# Mutating an antibody Fv against a Nudix hydrolase domain

This site on a Nudix hydrolase domain-containing protein poses a chemical problem: it is rich in carboxylates, with arginines and small nonpolar residues scattered among them. A binder that covers charged groups must compensate for the water it displaces.

Target sequence: MDIRIAAYSVIVDGDRILLAHWNERGRSGWTLPGGGIEPGEDPVDAVVREIAEETGFEAETEELLGLDSKVIPAEERFALRSGPLHALRIVYRARVIGGILTNEVGGSTDEAAWFPLDGIPSHRVDLVDAALSMAGLTRG

Starting Fv: VH: QVQLVQSGAEVKKPGASVKVSCKAFGYNIAFFTIHWVRQAPGQGLEWVGWIFPRKGGTNYAQKFQGRVTMTRDTSISTAYMELSRLRSDDTAVYYCARKSGKYGILDIWGQGTMVTVSS VL: DIQMTQSPSSVSASVGDRVTIACRASESIDDYLNWYQQRPGKAPQLLIVAASRLASGVPSRFSGSGSGTDFTLTINSLQPEDFATYYCQQDDEGIITFGGGTKLEIK

Backbone model:
Amino acid sequence: MDIRIAAYSVIVDGDRILLAHWNERGRSGWTLPGGGIEPGEDPVDAVVREIAEETGFEAETEELLGLDSKVIPAEERFALRSGPLHALRIVYRARVIGGILTNEVGGSTDEAAWFPLDGIPSHRVDLVDAALSMAGLTRG
Amino acid sequence: QVQLVQSGAEVKKPGASVKVSCKAFGYNIAFFTIHWVRQAPGQGLEWVGWIFPRKGGTNYAQKFQGRVTMTRDTSISTAYMELSRLRSDDTAVYYCARKSGKYGILDIWGQGTMVTVSS
Amino acid sequence: DIQMTQSPSSVSASVGDRVTIACRASESIDDYLNWYQQRPGKAPQLLIVAASRLASGVPSRFSGSGSGTDFTLTINSLQPEDFATYYCQQDDEGIITFGGGTKLEIK
């Protein structure tokens, strides 16, 4: 079983959350800004780098919100003849400190946008809802 | 608009050190990894290492371990590469480049700095 | 570390020709291979991302293909500005490796 460790961010400004549109090999969905941690890279450094790459924003982390663990069955992965993937997803609260909203070019995402917390796109990955729960931002 | 601008050409003697600067314009250098790549005259591209300017973390190619030091000053949006104990086969153009995305593209390159090592 | 082998090391061709350049990785890198063009006296420029995706502003006469260990860059109908050196590149967990380069020269 392969293991992937990634870091993601919940960024809220007023009543809006920042999301990135993941789009790879015929699959897509809105997700949190973030991505895989490179060898030797601290999770905080990974998430601020990914925010800059995917959204154009400069950010700082404010707190660790939680850790999400998911096993992706082999048949749901992109790679041919791969085993299951165990994804460990570190979730931070972060805030924008600079930069200008910009869509990524040449990466795994193609759009970044702000959404009202009560109007989050239905076409989204499950991580978004898990992270909102970690942040105490679910409606109810 | 987004660009990396490097310091000028250097001529050095064997045994000396050289420090090349790389200044970023149009983006915040702190949030992207800077890679250094060199090219000897008539030769291919050779990776030297990277620095992540926000925290100053580095990783050097084994060939250069112990001779190269990468630093930065984020207040002036500048990364540095210093190579010590120079020898004639260190003569090359030294590039800085910004890495971006999961595919590891080097999307913005500096103009290059020629370092000539001769006695 | 992953080694990248380019072939041929040089190609002589005329304007209008079709040229194919090969790059081979020492182990599977999926589609995590990028191509660069370097004109004489200039820094390299990104040409292709992820084996087959053209970088912004790159003419459609360029194409890339491959996955795993074997990759190709194809230039259809060469133009005068295409006479340059081409490099493949991969990133294995922060360690970057380039191919040895292929110099494309006018005949």
């Amino acid at each position: 079983m392969d293991i992937r460790i990634a870091a993601y961010s919940v960024i809220v400004d007023g009543d809006r959350i920042l999301l990135a549109h993941w789009n790879e090999r015929g699959r897509s969905g809105w997700t949190l800004p973030g991505g895989g941690i490179e060898p030797g890279e601290d999770p905080v450094d990974a998430v601020v780098r990914e925010i800059a790459e995917e959204t154009g924003f400069e950010a700082e982390t404010e707190e660790l919100l939680g850790l999400d663990s998911k096993v992706i069955p082999a048949e749901e992965r992109f790679a041919l003849r791969s085993g299951p993937l165990h994804a460990l997803r570190i979730v931070y609260r972060a805030r924008v400190i600079g930069g200008i909203l910009t869509n990524e070019v040449g990466g795994s995402t193609d759009e970044a946008a702000w959404f009202p917390l009560d109007g989050i796109p239905s076409h989204r990955v499950d991580l978004v809802d898990a992270a909102l729960s970690m942040a105490g931002l679910t409606r109810g | 608009q987004v660009q990396l601008v490097q310091s000028g050409a250097e001529v050095k003697k064997p045994g000396a050190s050289v420090k090349v600067s790389c200044k970023a314009f149009g983006y915040n250098i702190a949030f992207f990894t800077i890679h250094w790549v060199r090219q000897a005259p008539g030769q291919g591209l050779e990776w030297v290492g990277w620095i992540f300017p926000r925290k100053g973390g580095t990783n050097y190619a084994q060939k250069f371990q112990g001779r190269v030091t990468m630093t930065r000053d984020t207040s002036i949006s500048t990364a540095y590469m210093e190579l010590s104990r120079l020898r004639s086969d260190d003569t090359a153009v030294y590039y800085c480049a910004r890495k971006s995305g999961k595919y590891g593209i080097l999307d913005i390159w500096g103009q290059g700095t020629m370092v000539t090592v001769s006695s | 570390d992953i080694q990248m082998t380019q072939s041929p090391s040089s190609v002589s061709a005329s304007v209008g020709d079709r040229v194919t350049i090969a790059c081979r990785a020492s182990e599977s890198i999926d589609d995590y291979l990028n191509w660069y063009q370097q004109r004489p006296g200039k820094a390299p420029q990104l040409l292709i991302v992820a084996a087959s995706r053209l970088a912004s502003g790159v003419p459609s006469r360029f194409s890339g293909s491959g996955s795993g260990t074997d990759f190709t860059l194809t230039i259809n109908s060469l133009q005068p500005e295409d006479f340059a050196t081409y490099y493949c590149q991969q990133d294995d967990e922060g360690i970057i490796t380039f191919g040895g380069g292929t110099k494309l020269e006018i005949k």

All structures and outcomes here come from computation, with nothing tested in a laboratory. The prefixes H: and L: mark the antibody's heavy and light chains, and target residues have none. Numbering is sequential along each chain. Each variant is compared with the parent sequence, the best design up to that point.

## H:R54T + L:R53W

What happens when two arginines become threonine and tryptophan? H:R54T + L:R53W ranks far worse and is dropped. In the parent sequence, H:R54 lies against helical V48, and L:R53 hydrogen-bonds to the backbone of G107 in a loop. The variant cannot be placed reliably on the target, and neither mutation can be blamed individually.

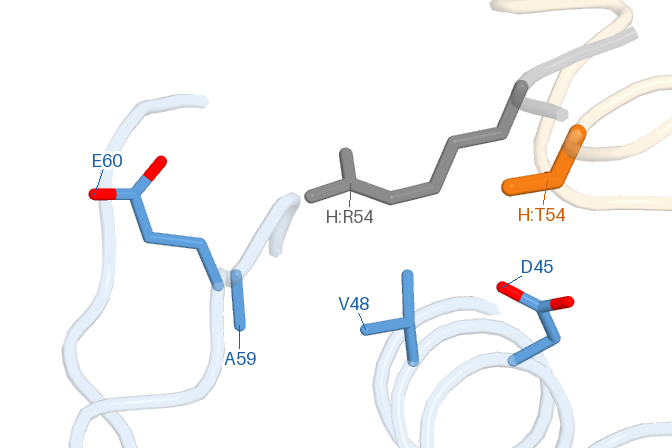
H:R54T near D45, V48 and E60, with the old side chain in gray, the new one in orange and target residues in blue. The close-ups each come from a single predicted structure, whose polar contacts are dashed; the text counts only contacts that most of the models share.

## H:T33Y

How does a larger, aromatic residue fare here in CDR-H1? With H:T33Y, predicted affinity increases greatly, and the variant becomes the parent sequence. Threonine only grazes R49, whereas tyrosine rests against R49 and E41 and hydrogen-bonds to E41. The ring probably spans a gap and brings its hydroxyl within reach of the carboxylate.

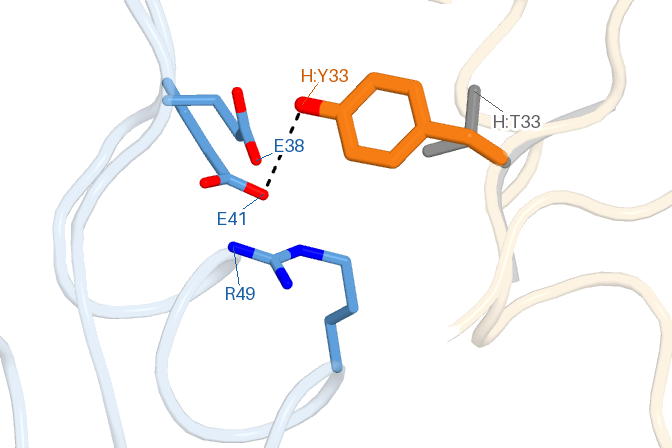
H:T33Y with target residues E38, E41 and R49.

## H:F31Y + L:D31N

What comes of adding a hydroxyl in CDR-H1 and removing a charge in CDR-L1? H:F31Y + L:D31N is expected to help, and both mutations are kept. H:Y31 covers V48, A52 and E58, as phenylalanine does. L:N31 gives up the salt bridge to R25, but neighboring L:D30 takes it over. Such similar contacts leave the source of the gain unclear.

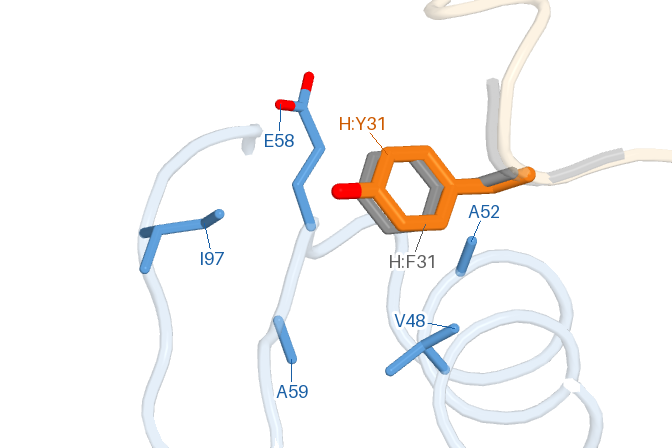
H:F31Y beside target residues V48, A52 and E58.

## H:Y31K + H:K55E

What if one charge is added and another reversed? H:Y31K + H:K55E is predicted to destabilize the complex severely and is discarded. No dependable bound structure emerges. Lysine removes the ring covering V48 and A52, while glutamate replaces a residue that forms salt bridges with D42 and D45. Lost packing, charge repulsion or both could be responsible.

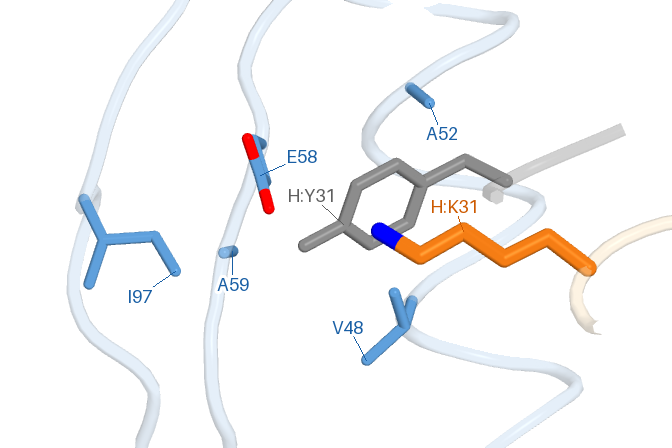
H:Y31K with target residues V48, A52 and E58.

## L:D30F

How does a ring compare with an acid in CDR-L1? L:D30F ranks far worse, so the aspartate stays. Phenylalanine leans against A79 and R81, but the salt bridge to R25 is gone. The new packing apparently cannot repay the loss of that loop arginine's acidic partner.

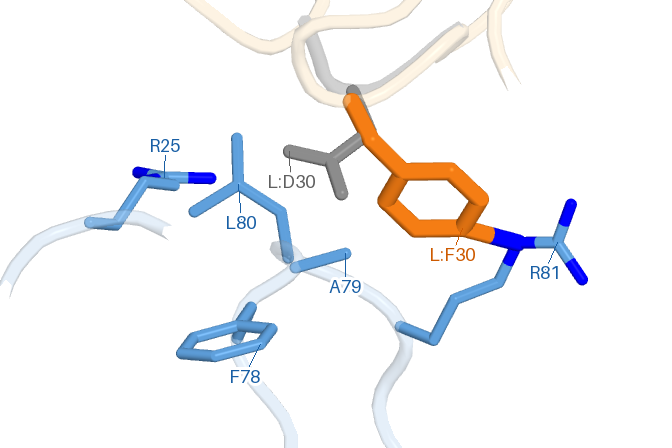
L:D30F among target residues R25, A79 and R81.

## H:K55S

What does shortening a CDR-H2 lysine do? H:K55S is predicted to stabilize the complex and joins the parent sequence. Lysine forms salt bridges with D42 and D45, while serine hardly reaches D45, so the contacts do not explain the gain. Possibly those ion pairs return less than it costs to dehydrate and immobilize the lysine.

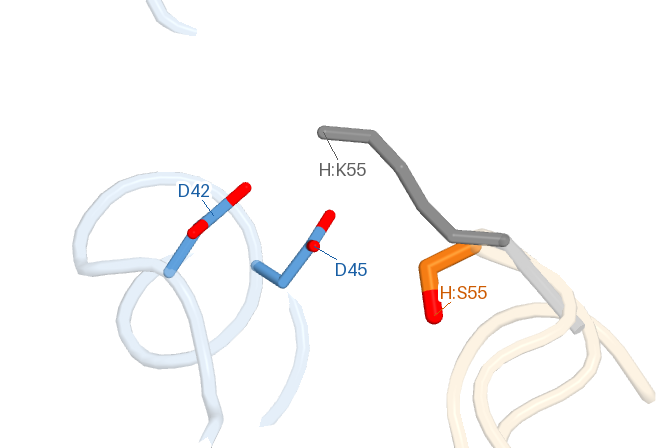
H:K55S next to target residues D42 and D45.

## H:F32E + H:K99H

How does the site respond to glutamate in CDR-H1 and histidine in CDR-H3? Predicted affinity decreases sharply with H:F32E + H:K99H, and the pair is set aside. In the parent sequence, H:F32 sits against A52 and E53, while H:K99 only brushes E38 and E53. The variant's binding geometry is uncertain. An acid near E53 plausibly brings repulsion, though its effect is not isolated.

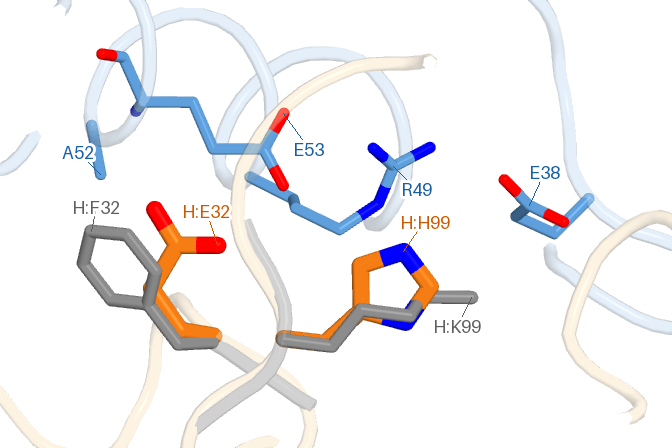
H:F32E + H:K99H laid onto the parent sequence's pose, near target residues E38, R49, A52 and E53.

## L:R53L

What changes with leucine in CDR-L2? L:R53L ranks about the same, and the parent sequence keeps arginine. That arginine touches G106 and hydrogen-bonds to the G107 backbone, whereas leucine makes no lasting contact. These interactions therefore seem to contribute little overall.

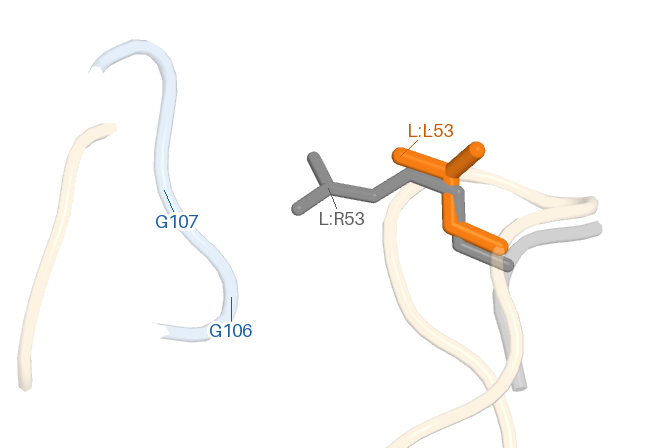
L:R53L beside target residues G106 and G107.

## H:R54G + H:K99R

What if CDR-H2 loses an arginine and CDR-H3 acquires one? H:R54G + H:K99R is expected to hurt and is not kept. Glycine loses the salt bridge to D45 and the packing against V48 that H:R54 now provides. H:R99 pairs with E38 but also approaches the positive R49. Either mutation could account for the decline.

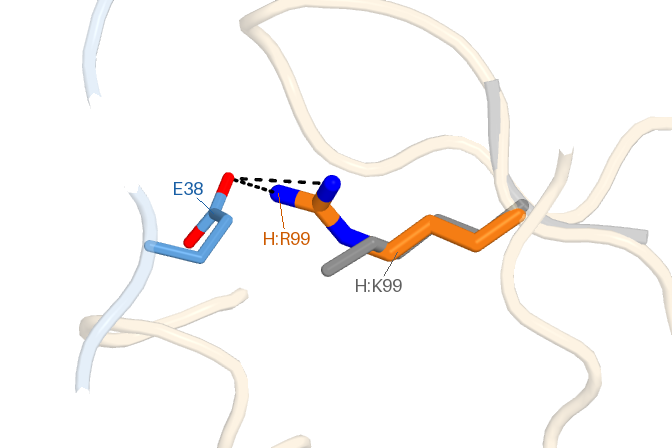
H:K99R with target residue E38.

## H:S100L + L:D30Y

How do bulkier residues in both chains fare? H:S100L + L:D30Y ranks far worse, leaving the parent sequence unchanged. Leucine presses against E53, which serine scarcely meets. Tyrosine loses the R25 salt bridge and finds no stable replacement. The resemblance to L:D30F suggests that the missing aspartate matters, while the leucine's own effect remains unknown.

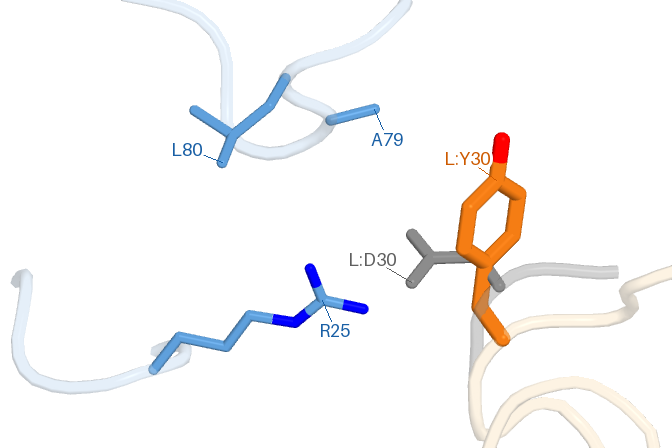
L:D30Y near target residues R25, A79 and L80.

## H:G101R

What follows when a CDR-H3 glycine becomes arginine? H:G101R is predicted to destabilize the complex greatly, so glycine remains. H:G101 hydrogen-bonds to E53 through its backbone, and the variant yields no trustworthy bound arrangement. Although the nearby acids might attract arginine, such a close backbone approach probably leaves no room for it.

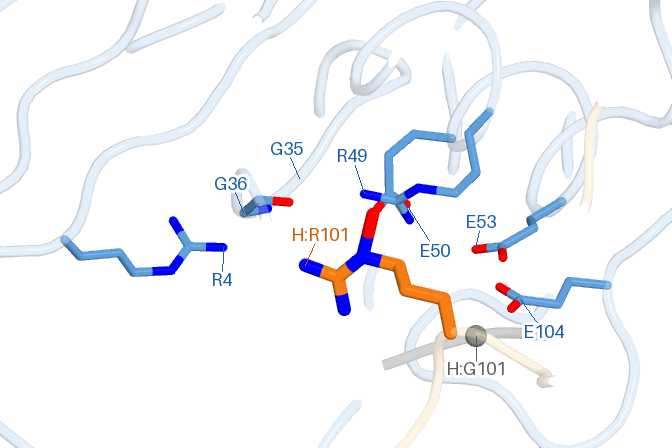
H:G101R among target residues R49, E50, E53 and E104.

## H:N28R + H:Y31G

What if one CDR-H1 side chain grows while another is removed? Predicted affinity decreases with H:N28R + H:Y31G, and neither is retained. H:R28 turns a hydrogen bond with E58 into a salt bridge and reaches the target's G98 and G99, while H:A30 also gains contact with E58. However, H:G31 leaves V48 and A52 nearly uncovered, and packing is lost between H:K102 and E24 and between H:I105 and G106. These losses may outweigh the new ion pair.

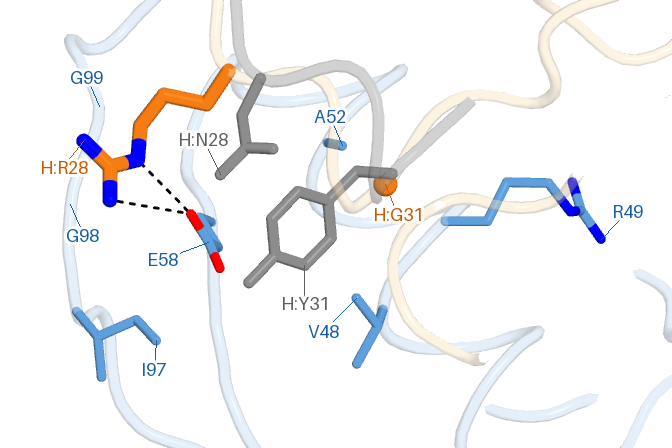
H:N28R + H:Y31G with target residues V48, A52, E58, G98 and G99.

## H:F52K

How does lysine compare with phenylalanine in CDR-H2? H:F52K ranks worse and is left behind. The ring lies across helical D45 and R49. Lysine contacts D45 and forms a salt bridge with E41, but brings its charge near R49, and H:Y33 loses its hydrogen bond to E41. A neutral ring seems better suited to this mixture of charges.

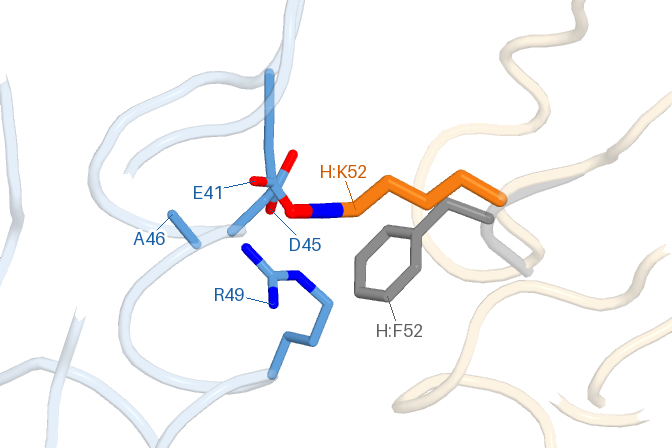
H:F52K beside target residues E41, D45 and R49.

## H:Y31Q

What does an amide do in place of a CDR-H1 tyrosine? H:Y31Q is expected to hurt, so tyrosine stays. Glutamine keeps contact with A52 but loses V48 and E58, and H:N28 also loses its packing against E58. This single mutation suggests that the patch favors a broad ring over a slender polar chain.

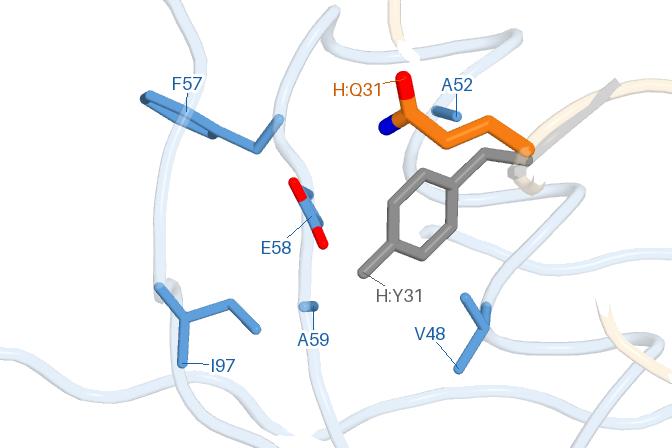
H:Y31Q with target residues V48, A52 and E58.

## What this target wants from a binder

The best design carries H:F31Y + H:T33Y + H:K55S + L:D31N. It ranks far better than the start, and its interface is modelled with confidence.

Final Fv: VH: QVQLVQSGAEVKKPGASVKVSCKAFGYNIAYFYIHWVRQAPGQGLEWVGWIFPRSGGTNYAQKFQGRVTMTRDTSISTAYMELSRLRSDDTAVYYCARKSGKYGILDIWGQGTMVTVSS VL: DIQMTQSPSSVSASVGDRVTIACRASESIDNYLNWYQQRPGKAPQLLIVAASRLASGVPSRFSGSGSGTDFTLTINSLQPEDFATYYCQQDDEGIITFGGGTKLEIK

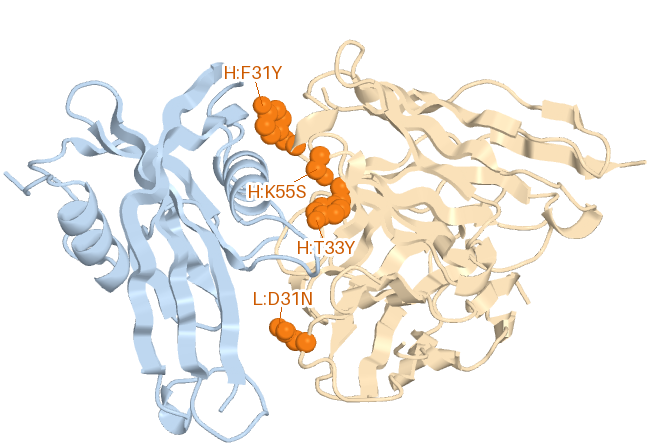
The final complex, with the target pale blue, the binder pale orange and side chains that differ from the start as orange spheres.

The predictions favor aromatic side chains over the target's helical surface: H:Y31 on V48 and A52, H:F52 on D45 and R49, and, less certainly, H:F32 on A52 and E53. The clearest gain comes from H:Y33, whose ring meets R49 and which hydrogen-bonds to E41. They also favor an acid at L:D30 to pair with R25, glycine at H:G101 beside E53, and a small neutral residue at H:S55. Polar links from H:N28 to E58, H:R54 to D45, and H:K102 and H:Y103 to E24 surround this core, though no variant isolates their value. L:R53 tolerates leucine.

The predictions disfavor trading the rings for charged or smaller residues, replacing the acidic partner of R25 with an aromatic, and putting bulk at H:G101. Despite the site's acidity, an extra positive charge or salt bridge is no reliable route to higher predicted affinity, particularly near R49.